# Fitting a minibinder to a DUF4178 protein

The surface covered by this 93-residue helical minibinder consists mostly of loops and strands, with a group of aromatic side chains beside several charged ones. It belongs to the target, a DUF4178 domain-containing protein from Pseudomonadota.

Target sequence: MTAQFPEKIIYQGEELAMCTEPLEDYFSKGGIRPCFRRSSTALWRRYIGSWEIVDDRLYLTGLEAWLEDGTKATTAMIFPAFPDKIFAQWYSGQLRIPQGELVEYIHMGYGSTYERDLLLEVRCGAVVETSVRHNDVLASDGDDGLPF

Starting binder sequence: SVKYTKQQLKMQDKLIIFLSKKRDQLEAQGDKKGAAGMFKLTFDYANAFDSGSNATPEQVDAKFLKLLEKYFPQFAEGFKELVEKLRAEAAAQ

All structures and effects on binding described here are computational predictions, not laboratory measurements. Every mutation is in the binder, and each mutant is compared with the parent sequence, meaning the best design so far.

## Helix 2 on the aromatic patch, helix 1 on the charged edge

The mutant carrying F43→N and A92→K ranks worse than the parent sequence. On helix 2, F43 nestles among the target's F79, F82, I86, Q89 and W90. Asparagine reaches only target F82 and F87, hydrogen bonding to the latter's backbone. Position 92, on helix 4, makes no lasting contact either way, so lost aromatic packing is the likelier cause.

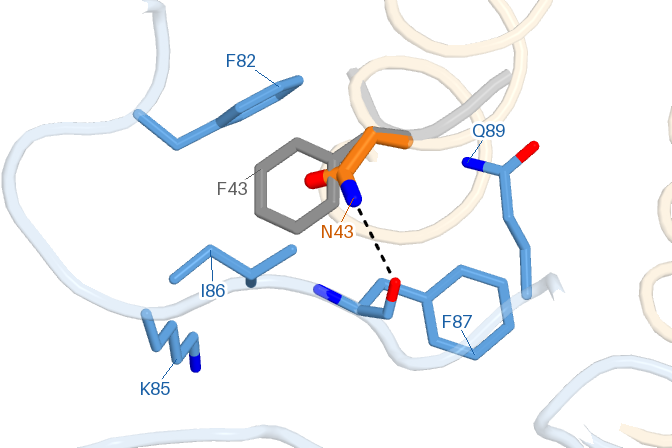
F43→N near target F82, I86, F87 and Q89, with the old binder overlaid on the new pose, the old side chain gray, the new one orange and target residues blue. These views use one predicted model apiece and draw its polar contacts as dashes; the description keeps to bonds found in a majority of the models.

Combining D13→L with S20→R is disfavored by the calculation. On helix 1, leucine keeps D13's contact with target A126 but gives up its salt bridge to target R57. Where S20 only grazes target C124, arginine rests against it and hydrogen bonds to the target's W90 backbone, but also brings positive charge near target K29. Either electrostatic change could be costly.

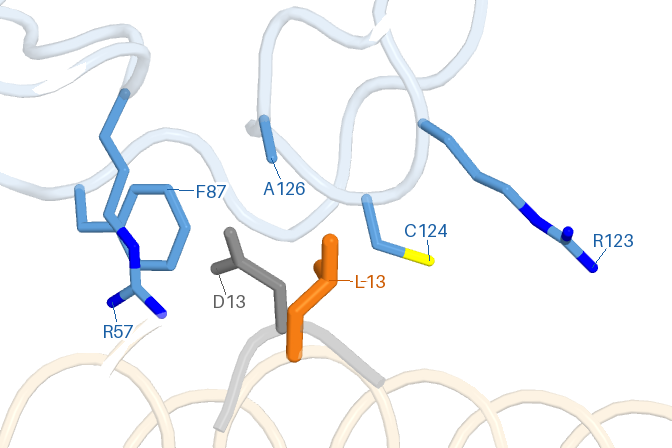
D13→L beside target R57, R123, C124 and A126.

N47→Y is far inferior by the score. N47, on helix 2, lies against target F82 and F87 and hydrogen bonds to the F87 backbone. With tyrosine, the binder cannot be placed reliably. The bulky ring may not fit where an amide approaches the target's main chain.

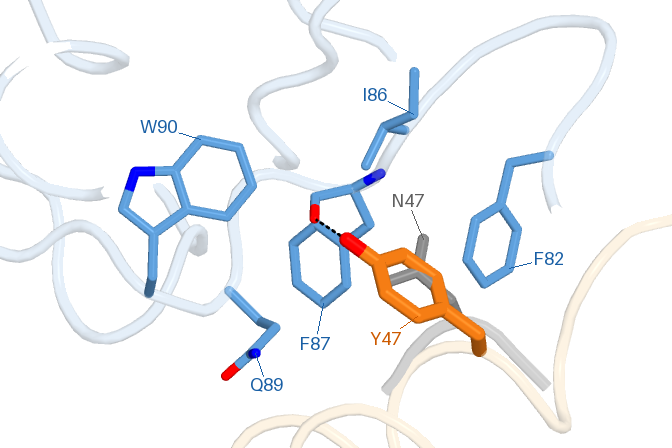
N47→Y with target F82, I86 and F87.

F43→D ranks far worse. The phenylalanine's extensive packing is removed, and no dependable model of the complex emerges. A plausible reason is that aspartate cannot fill the same space, and its charge is costly to remove from water in such nonpolar surroundings.

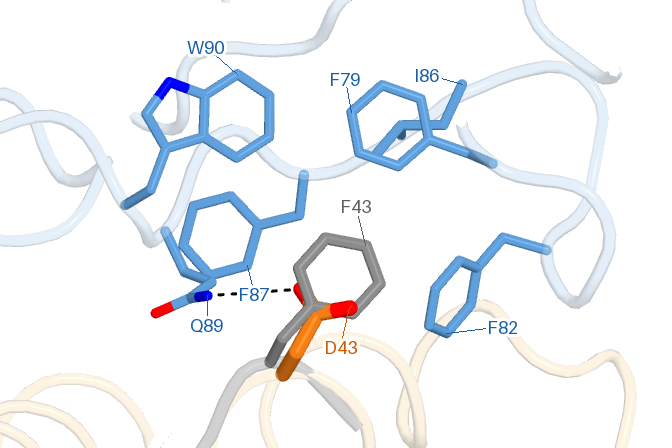
F43→D among target F79, F82, I86 and W90.

## The margins of the site and the loop after helix 2

The pair Y4→W and K21→E is favored by the calculation, and both mutations enter the parent sequence. On helix 1, K21 sits near the like charge of target R123, whereas glutamate forms a salt bridge with it. Binder D50 also gains a hydrogen bond to target Y59. Loop position 4 has no stable contact before or after, so relief of repulsion is an attractive explanation, although the two mutations are not tested separately.

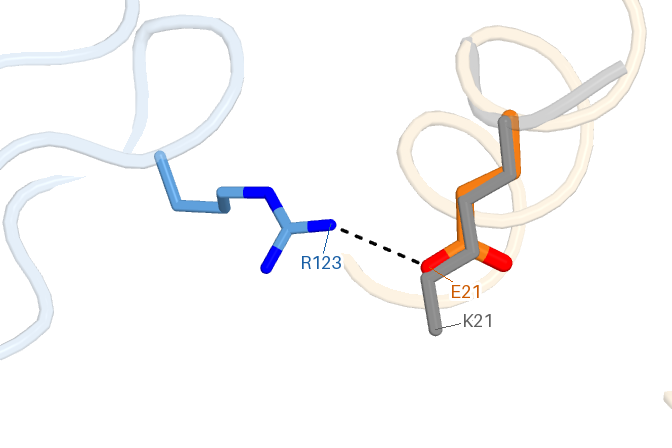
K21→E next to target R123.

Together, Q12→W and D50→W are inferior by the score. Q12, on helix 1, hydrogen bonds to target R57, while loop residue D50 hydrogen bonds to target Y59 and pairs with target K85. Both tryptophans lean on target F87, and W50 still touches Y59, but those polar links vanish, as does a salt bridge from binder K10 to target D56. Added nonpolar contact apparently fails to compensate.

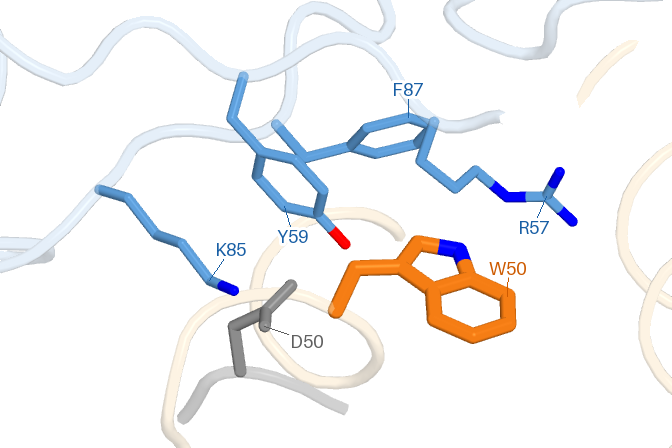
D50→W with target R57, Y59, K85 and F87.

The calculation strongly disfavors I16→M combined with A46→T. In the parent sequence, I16 on helix 1 and A46 on helix 2 both meet target F87, and A46 also meets target Q89. The mutant has no trustworthy bound arrangement. Branched threonine may crowd a space suited to alanine, though the longer methionine could also be responsible.

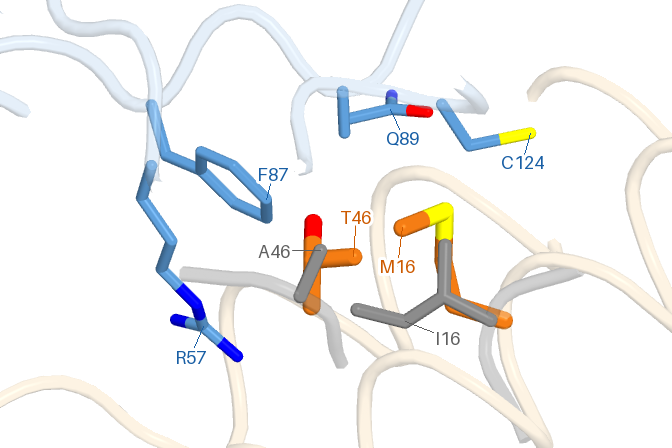
I16→M and A46→T around target F87, Q89 and C124.

F49→P ranks better and is carried forward. In the loop after helix 2, phenylalanine only brushes target Y59, and proline only brushes target R57. Nearby, binder N47 gains packing against target F87. The direct contacts explain little, but proline's restricted backbone may hold the loop in a useful shape.

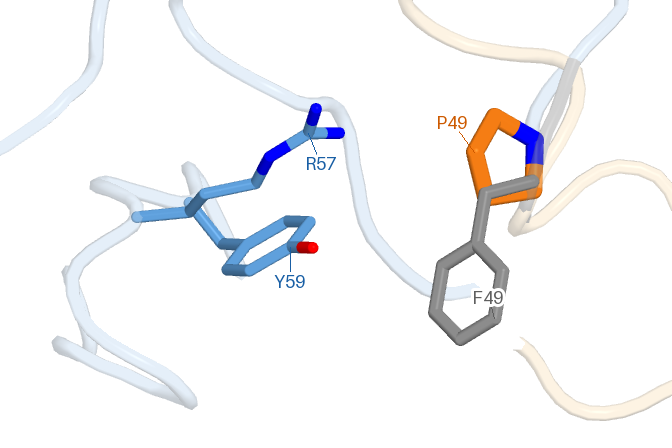
F49→P near target R57 and Y59.

With F39→Y and D50→T, the mutant ranks worse. F39, on helix 2, contacts target Y26 and W90, but tyrosine retains only W90. Threonine, being uncharged, loses D50's salt bridge to target K85, and the hydrogen bond to target Y59 goes too. Either set of losses could account for the result.

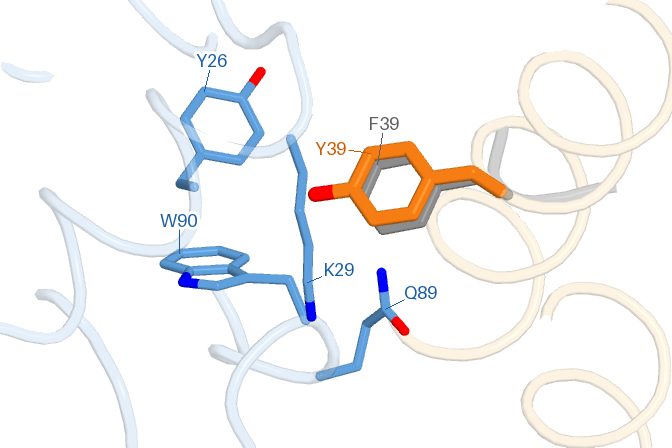
F39→Y beside target Y26, K29 and W90.

## The target's arginines and the neighboring aromatic patch

D13→F together with F43→D is strongly disfavored by the calculation. F13 lies against target R123, A126 and V128 but forfeits the salt bridge to target R57. D43 offers a hydrogen bond to target Q89 in place of broad aromatic packing. Binder L9 and K10 lose polar links as well. The exchange seems to mismatch both sites, putting a ring by the charged edge and a charge among rings.

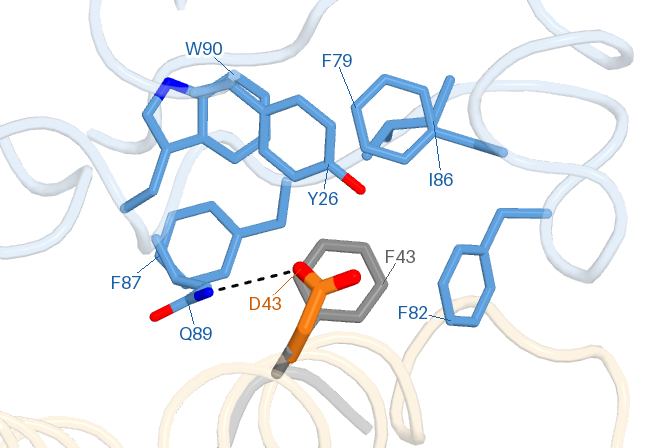
F43→D with target F79, F82, Q89 and W90.

Pairing Q12→R with D13→L gives a mutant that is far inferior by the score. Both original residues bond to target R57, whereas R12 finds no lasting partner and L13 touches only target A126. Binder L9 also loses its backbone hydrogen bond to R57. Binder D50 picks up a salbridge to that arginine, but this apparently cannot replace the network from helix 1.

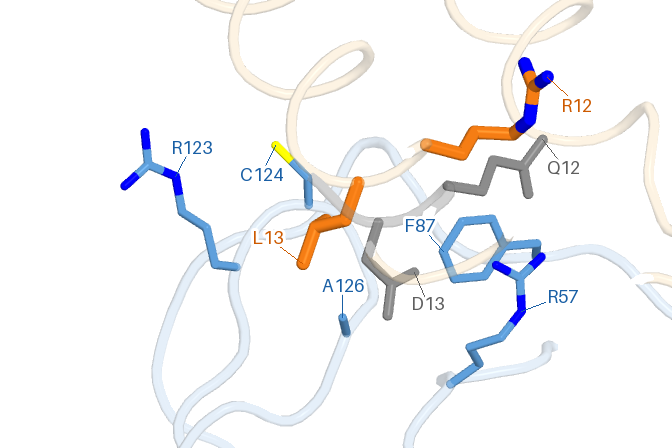
D13→L and Q12→R near target R57, F87 and A126.

E21→Y ranks about level with the parent sequence, which keeps its glutamate. Tyrosine loses the salt bridge to target R123 and makes no persistent contact of its own. The bridge therefore seems dispensable, and any earlier benefit at position 21 may have come from removing lysine.

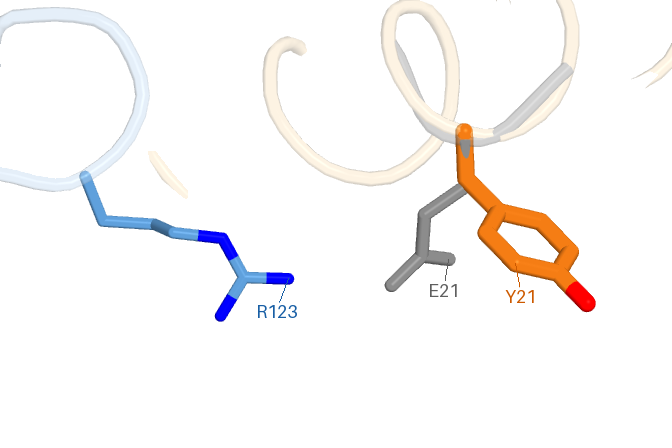
E21→Y next to target R123.

The calculation is essentially indifferent to I17→L, and isoleucine stays. On helix 1, I17 touches target R123 and C124, while leucine touches only C124. Binder E21's salt bridge also disappears, again suggesting that contact with R123 matters little.

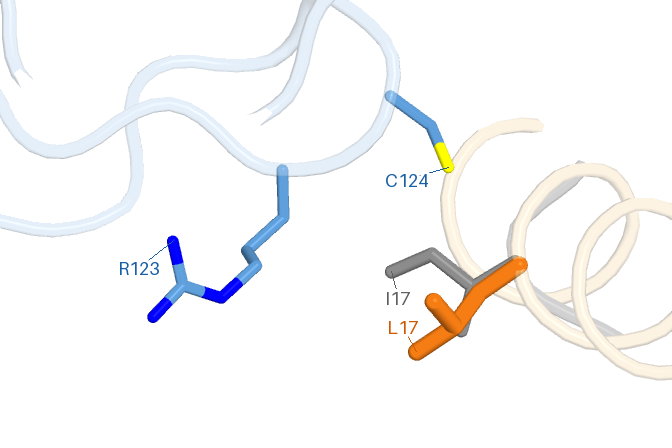
I17→L beside target R123 and C124.

The combination of Q12→E and T42→Y ranks far worse. In the parent sequence, Q12 hydrogen bonds to target R57, and T42 on helix 2 lightly touches target Q89. The mutant's placement is too uncertain to assign contacts. Glutamate would ordinarily suit a nearby arginine, which casts suspicion on tyrosine's bulk, but neither mutation is isolated.

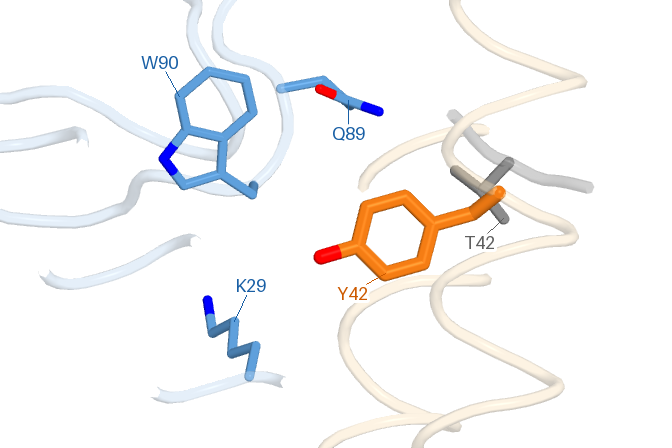
T42→Y with target K29, Q89 and W90.

Q12→R with A91→K is heavily disfavored by the calculation. Arginine again loses the glutamine's hydrogen bond to target R57, and binder L9 and D50 lose theirs to target R57 and Y59, respectively. Position 91, on helix 4, has no regular contact in either form. Repulsion between the new arginine and R57 would fit both mutants that contain Q12→R.

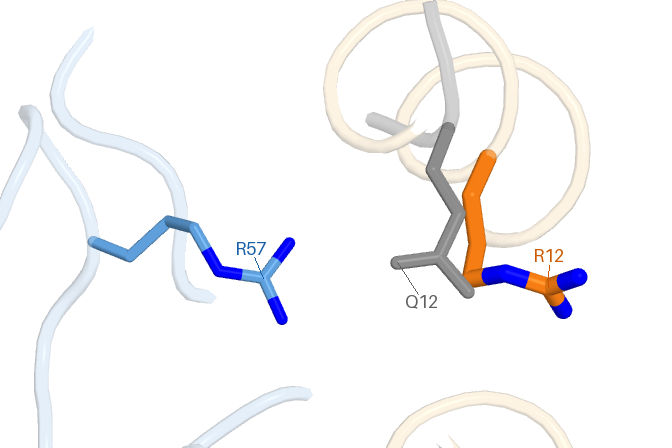
Q12→R near target R57.

By the score, L9→I is inferior. L9, on helix 1, rests on target D55 and R57 and makes a backbone hydrogen bond to R57. Isoleucine keeps only the packing with R57. Its branch lies closer to the main chain, which may disturb the local fit even though the two side chains are the same size.

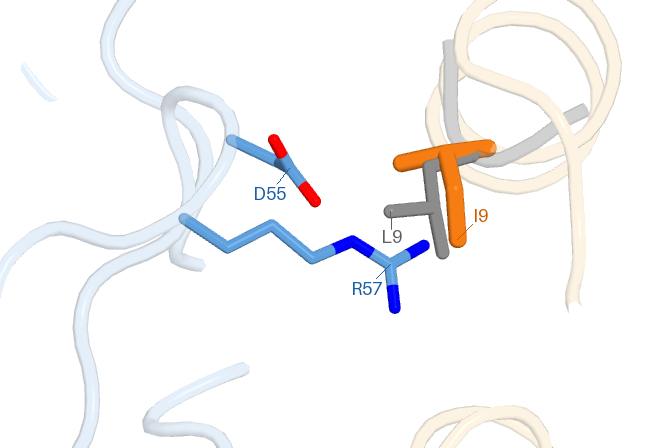
L9→I beside target D55 and R57.

N47→Q is superior by the score and joins the parent sequence. Like asparagine, glutamine lies against target F82 and F87 and hydrogen bonds to the F87 backbone, so the contacts alone do not explain the gain. An extra methylene may let the amide sit more comfortably, without the rigid bulk of tyrosine.

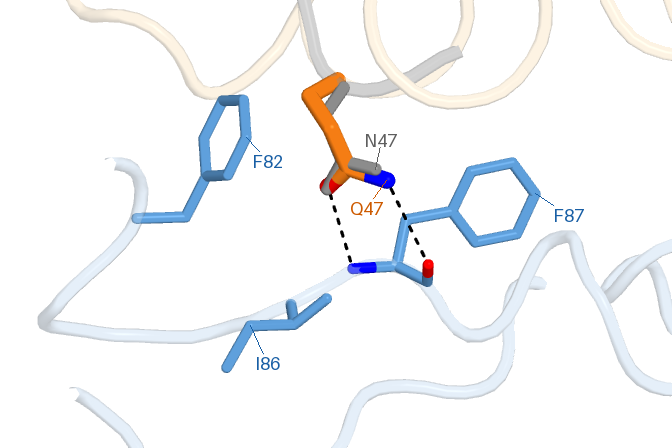
N47→Q with target F82, I86 and F87.

## The interface as a whole

The best design carries Y4→W, K21→E, N47→Q and F49→P. It ranks far better than the starting binder, and its interface is predicted with confidence.

Final binder sequence: SVKWTKQQLKMQDKLIIFLSEKRDQLEAQGDKKGAAGMFKLTFDYAQAPDSGSNATPEQVDAKFLKLLEKYFPQFAEGFKELVEKLRAEAAAQ

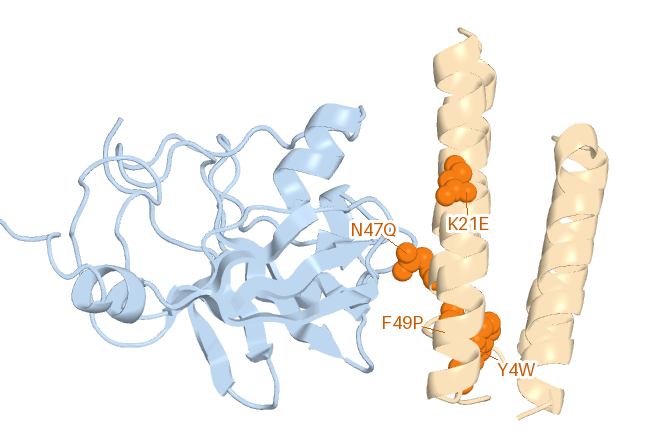
The final complex, with the target pale blue, the binder pale orange and side chains that differ from the start shown as orange spheres.

On helix 2, the predictions favor phenylalanine at position 43, set among target F79, F82, I86 and W90, and an amide at 47, preferably glutamine, to meet the target's F87 backbone. Aspartate at 43 and tyrosine at 47 are strongly disfavored. Keeping F39 and the small residues at 42 and 46 also looks prudent, as does keeping I16 on helix 1, although that evidence comes from double mutants.

On helix 1, the predictions favor surrounding target R57 with leucine at 9, glutamine at 12 and aspartate at 13. Mutants with arginine, tryptophan or glutamate at 12, or a hydrophobic residue at 13, all rank lower, each in company with another mutation. Positions 17 and 21 are more tolerant, though positive charge near target R123 is probably best avoided. In the loop, the favored choices are proline at 49 and aspartate at 50, the latter engaging target Y59 and K85.